Design review of an antibody Fv against a bacterial GIY-YIG domain-containing protein

The target was a bacterial GIY-YIG domain-containing protein, with this sequence: MFFTYILKSVKDNKLYIGYTSDLRKRLKEHNSGLVKSTRPRKPLILVYYEAYASKQDAVKREHNLKLQAKALSQLKNRIKSSLEA

The starting Fv, with the heavy and light chains each numbered sequentially, was: VH: QVQLVQSGAEVKKPGASVKVSCKASGYTSKYYLINWMRQAPGQGLEWMGWIFLANGATTYADKFQGRVTFTLDTSISTAYMELSRLRSDDTAVYYCARSRAYDPLGLLDYWGQGTLVTVSS VL: DVVMTQSPLSLPVTLGQPASISCRSSQSLLNFQGLNSLHWYLQKPGQSPQLLIYLGKYRYSGVPDRFSGSGSGTDFTLKISRVEAEDVGVYYCMQSEEEPYTFGQGTKLEIK

All structures here were predicted, and every verdict on binding was computed from them rather than measured.

The first variant, heavy F52L/Y102H, ranked better than the starting design. Position 52, in CDR-H2, had no consistent contact with the target as either residue. In CDR-H3, heavy Y102 had rested against target I45, L46 and A85 and hydrogen bonded to the L46 backbone. The smaller histidine kept A85 but otherwise turned to target S82, touching it and bonding to its backbone. That shift made Y102H the more obvious candidate for the gain, although neither swap was tested alone. Both entered the parent sequence, the running best on which each new variant was built.

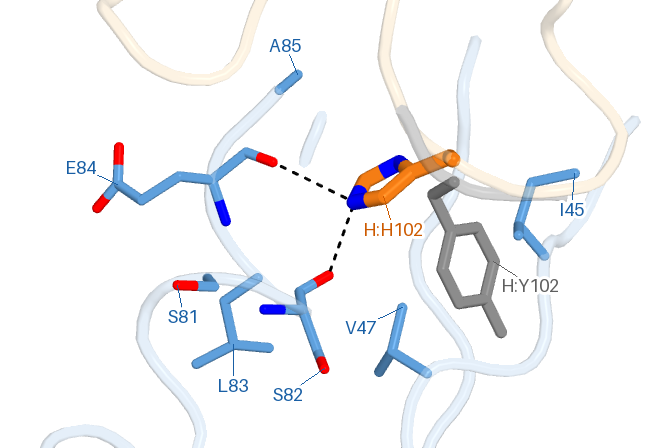
Heavy Y102H is shown with the old side chain in gray, the new one in orange, and target I45, V47 and S81 through A85 in blue. These views use one predicted model apiece and draw its polar contacts as dashes; the description keeps to bonds found in a majority of the models.

Heavy A54S left the ranking about where it was. Neither alanine nor serine at this CDR-H2 position held a contact with the target, so the added hydroxyl had no evident partner there. The parent sequence was unchanged.

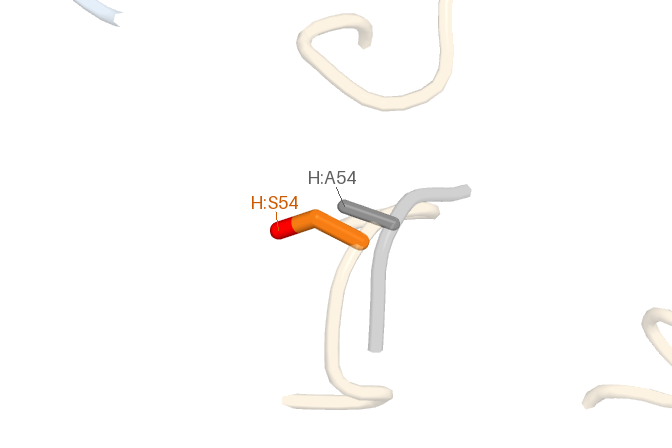
Heavy A54S is shown with no target residue near enough to be drawn.

With light Y54F, the design was about as likely to bind as the parent sequence, by the model. This framework tyrosine lay against target V10. Phenylalanine kept that contact and added target P43, while heavy H102 picked up a hydrogen bond to the backbone of target A85. The ring seemed sufficient for these nonpolar loop residues, but the added contacts brought no clear advantage, and tyrosine stayed.

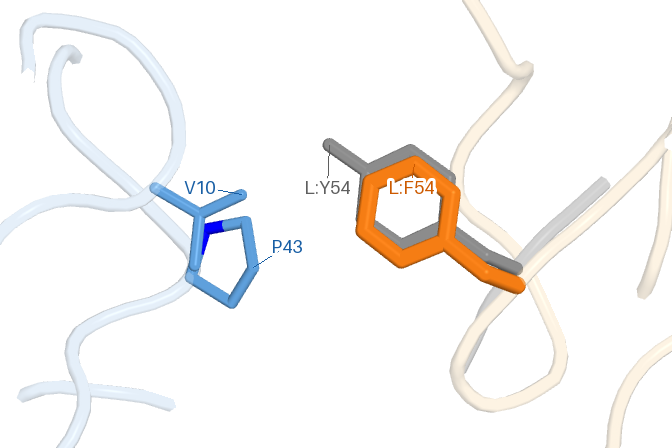
Light Y54F is shown beside target V10 and P43.

The triple swap light F32T/Q33M/G34T, in CDR-L1, ranked far worse and was dropped. In the parent sequence, light F32 leaned on R24 and L27 of a target helix, and light G34 grazed target K28 and N31. Light Q33 touched target L27 and L46, hydrogen bonded to the L46 backbone, and used its own backbone to bond to target N31. The variant could not be placed reliably on the target, so its contacts were unknown. Losing the aromatic ring, losing the polar amide or restricting a flexible glycine position could each have been responsible.

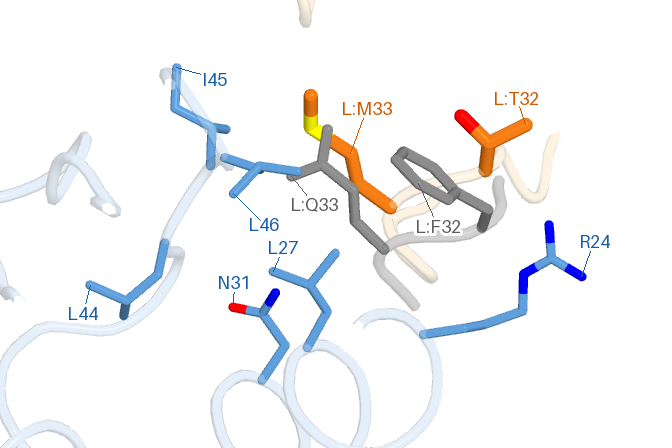
Light Q33M and F32T are shown with target R24, L27, N31 and L44 through L46.

Light Q33V, made alone, left the design far less likely to bind, by the model. Again the prediction settled on no trustworthy arrangement of the complex. Valine has no side-chain group that could replace the glutamine's hydrogen bond to the target L46 backbone, and its branching close to the main chain may also have disturbed the loop. A change at this position was thus enough to undo the modelled interface, and the parent sequence kept glutamine.

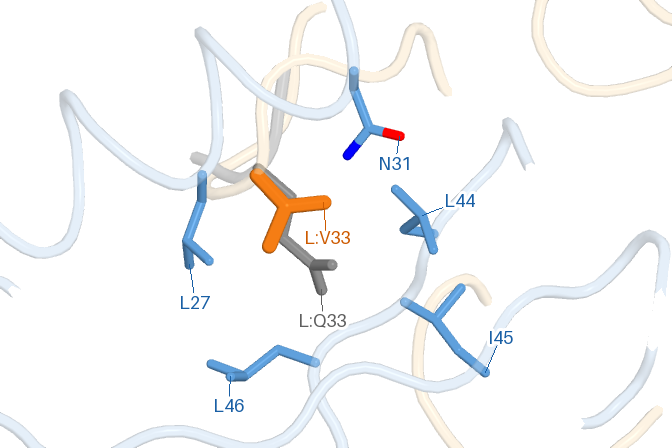
Light Q33V is shown among target L27, N31, L44, I45 and L46.

Light Q33N ranked better and became part of the parent sequence. Asparagine, one methylene shorter than glutamine, preserved both hydrogen bonds, to target N31 and to the target L46 backbone. It gave up the glutamine's packing against target L27 and L46, while nearby light L35 gained a contact with target P43. Set beside the valine result, this suggested that the amide mattered more than the bulk, and that a shorter reach let the loop sit more comfortably.

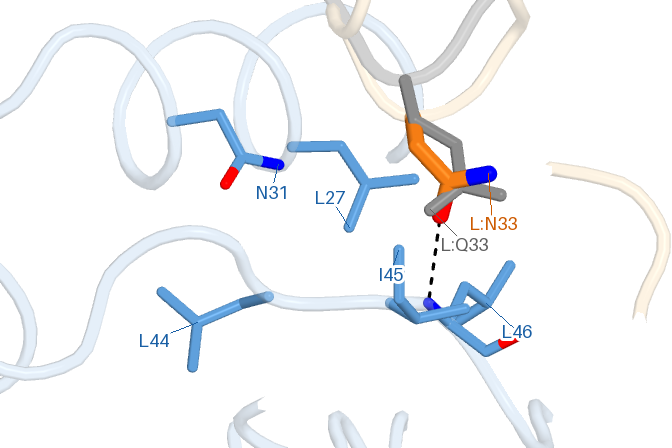
Light Q33N is shown with target L27, N31 and the L44 to L46 stretch.

The next variant combined heavy A54S/D103P/P104G and was more likely to bind, by the model. Of the three old residues, only P104 in CDR-H3 had a regular partner, target I45, and none of the new ones had any. The gains appeared in their neighbors: heavy H102 now met target I45 and hydrogen bonded to the L46 backbone, and heavy L105 reached target V10. Moving the rigid proline one place earlier and following it with glycine plausibly reshaped the loop. A54S had been neutral alone, which pointed toward the CDR-H3 pair without separating their roles. All three swaps were carried forward.

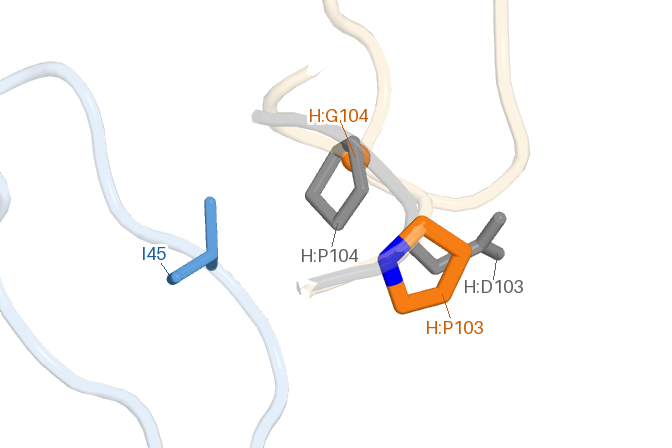
Heavy P104G and D103P are shown near target I45.

Light F32N fell far below the parent sequence in the ranking. By this stage the phenylalanine was nestled against target L23, R24, L27 and L46, a largely hydrophobic patch where a helix met a strand. Asparagine made only glancing contact with R24 and L27. A small polar side chain probably could not cover those leucines as the broad ring had, and F32 was retained.

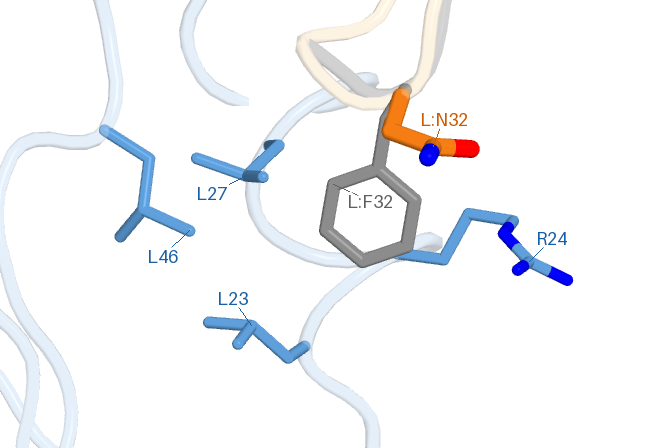
Light F32N is shown facing target L23, R24, L27 and L46.

Light L35I, also in CDR-L1, ranked worse and was not kept. Leucine and isoleucine both lay against target N31 and P43, so the contacts did not explain the difference. Moving the branch nearer the backbone may have altered the fit, even with size and hydrophobicity conserved.

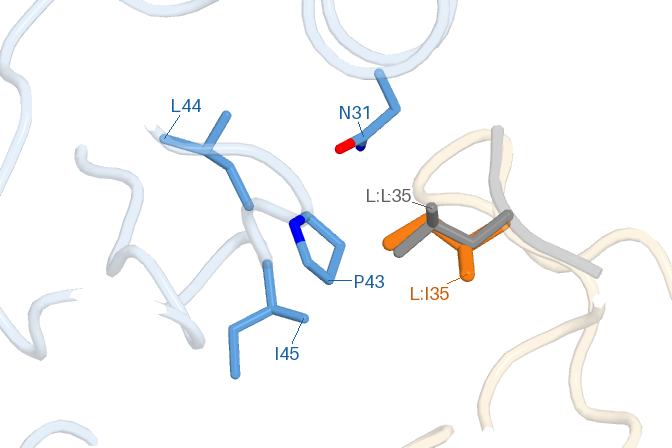
Light L35I is shown alongside target N31, P43, L44 and I45.

In CDR-H1, heavy Y31D made binding less likely, by the model. The tyrosine had rested on target S81 and E84 in the C-terminal helix. Aspartate still reached both, but it brought a negative charge close to that of E84. Repulsion, perhaps together with the loss of the ring's wide surface, was a reasonable explanation. The parent sequence kept Y31.

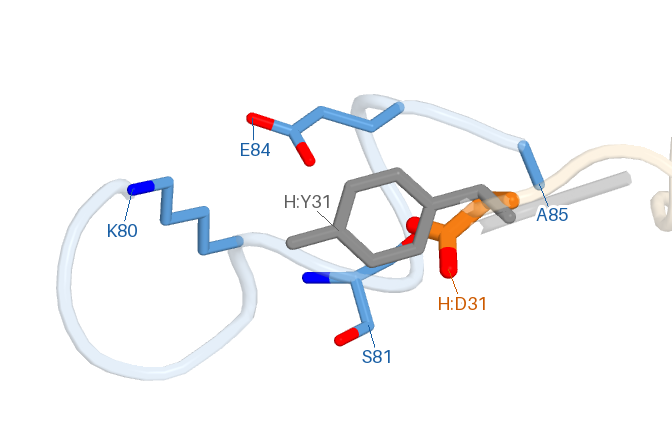
Heavy Y31D is shown next to target K80, S81, E84 and A85.

A worse ranking followed the CDR-H3 swap heavy R100L. The arginine had pressed against target A85, the last residue of the modelled chain, and hydrogen bonded to its backbone, despite lying near the positive charge of target K8. Leucine kept the nonpolar contact and removed the charge conflict, but lost the hydrogen bond. The polar interaction appeared to be worth more than any relief from repulsion, so arginine remained.

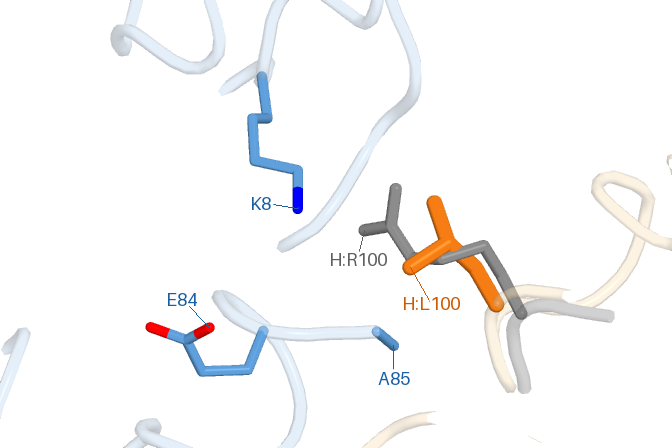
Heavy R100L is shown with target K8, E84 and A85.

Heavy H102F ranked worse than the parent sequence and was set aside. Phenylalanine touched target I45 and A85 as histidine had, but its ring could not hydrogen bond to the target L46 backbone. Elsewhere, light F32 lost target L23 and light Y54 lost target V10, while heavy R100 gained a hydrogen bond to target N13. Both tyrosine and histidine at heavy 102 had found a backbone partner on the target, which suggested that this position needed a ring with a polar group.

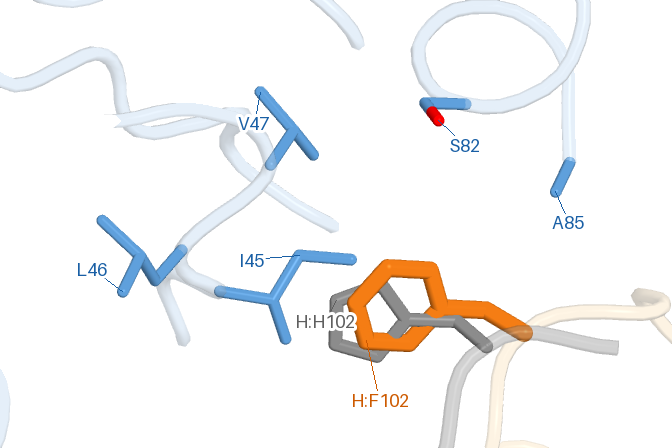
Heavy H102F is shown among target I45, L46, V47, S82 and A85.

The model judged heavy R100I far less likely to bind. Like leucine, isoleucine stayed in contact with target A85 without the arginine's hydrogen bond, and this time heavy L105 also came away from target V10. The larger penalty might have reflected a branch next to the backbone distorting CDR-H3, on top of the missing bond. The swap was discarded.

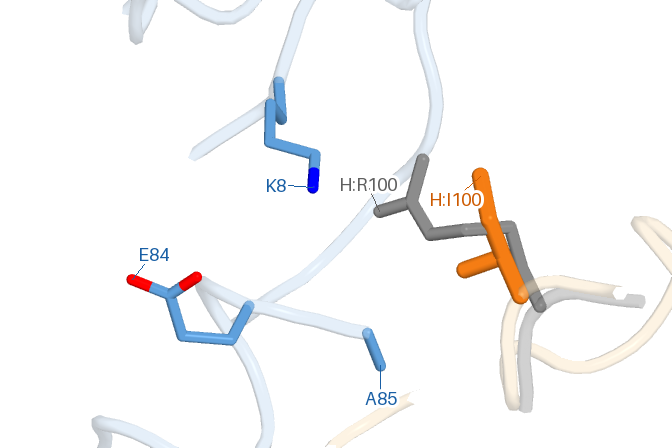
Heavy R100I is shown near target K8, E84 and A85.

Heavy A101S ranked better and joined the parent sequence. Both alanine and serine at this CDR-H3 position only brushed target A85, so direct contacts did not account for the gain. In the updated parent sequence, neighboring heavy R100 hydrogen bonded to the backbone of target E84 as well as A85. Serine may therefore have helped by adjusting the loop, though that link was uncertain.

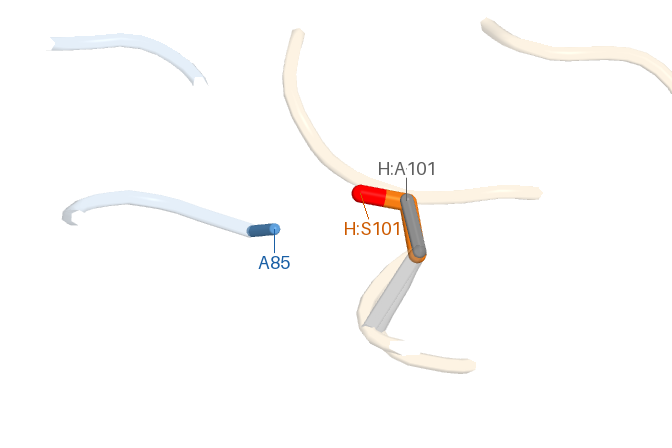
Heavy A101S is shown beside target A85.

With heavy R100G, the design ranked far worse. Removing the side chain eliminated the hydrogen bonds to the backbone of target E84 and A85 and left only a faint contact with A85. Light Y54 gained target P43, which evidently did not compensate. Glycine may also have loosened the loop, but all three replacements at heavy 100 shared the loss of hydrogen bonding to the end of the target. Arginine was kept.

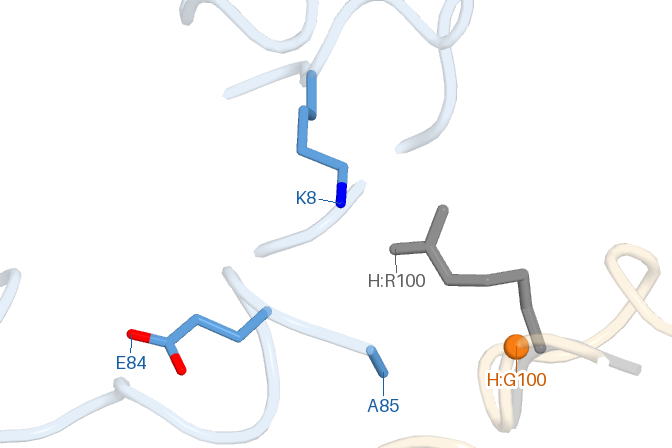
Heavy R100G is shown together with target K8, E84 and A85.

Light L55Y, in CDR-L2, was less likely to bind than the parent sequence, by the model. Tyrosine sat against target P43 just as leucine had, and light Y54 gained a contact with the same proline. The contacts offered no clear cause for the decline, although the larger ring might have fitted this spot less well. Leucine stayed.

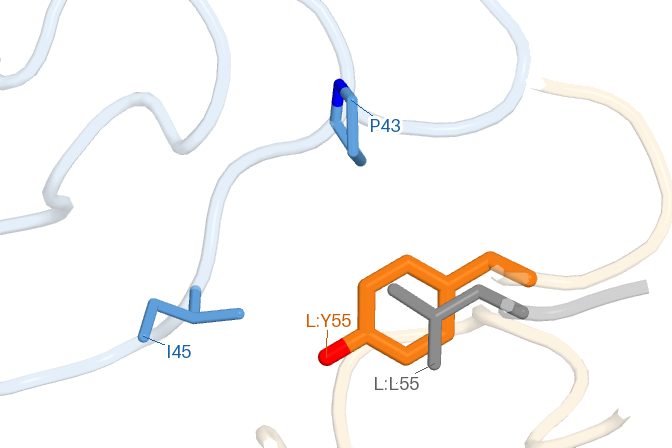
Light L55Y is shown close to target P43 and I45.

The best design overall carried heavy F52L/A54S/A101S/Y102H/D103P/P104G and light Q33N. It ranked far better than the start, and its interface was predicted with confidence. Its sequence was: VH: QVQLVQSGAEVKKPGASVKVSCKASGYTSKYYLINWMRQAPGQGLEWMGWILLSNGATTYADKFQGRVTFTLDTSISTAYMELSRLRSDDTAVYYCARSRSHPGLGLLDYWGQGTLVTVSS VL: DVVMTQSPLSLPVTLGQPASISCRSSQSLLNFNGLNSLHWYLQKPGQSPQLLIYLGKYRYSGVPDRFSGSGSGTDFTLKISRVEAEDVGVYYCMQSEEEPYTFGQGTKLEIK

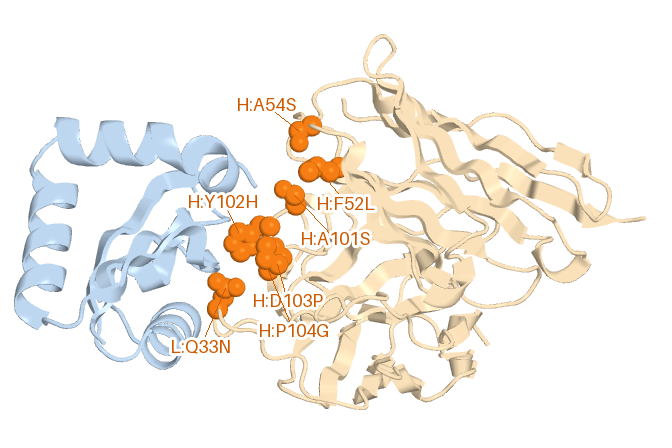
The whole final complex is shown with the target in pale blue, the binder in pale orange, and the side chains that differ from the start as orange spheres.

Taken together, the predictions favored a binder that covered the target's exposed nonpolar residues while hydrogen bonding to its backbone. In CDR-L1, that meant a large hydrophobic ring at light 32 over target L23, R24, L27 and L46, and an amide at light 33 to reach the L46 backbone, with asparagine preferred to glutamine. Around target P43, leucine ranked above isoleucine at light 35 and above tyrosine at light 55. Light 54, beside target V10, accepted either tyrosine or phenylalanine. Light Y58 on target K42 and P43, and heavy L105 on target I45, also belonged to the final interface but were never varied.

On the heavy chain, the predictions favored arginine at 100 for the backbone of target E84 and A85, even with target K8 nearby, and a ring able to hydrogen bond at 102, where histidine met target I45 and the L46 backbone. Tyrosine was preferred at heavy 31. Serine at heavy 101 and the variant bearing proline and glycine at 103 and 104 ranked well with little direct contact, which suggested that CDR-H3 shape also counted. The changes to avoid, by the model, were an acidic residue beside target E84, a small polar residue at light 32, and swaps that removed the side-chain hydrogen bonding of light 33, heavy 100 or heavy 102.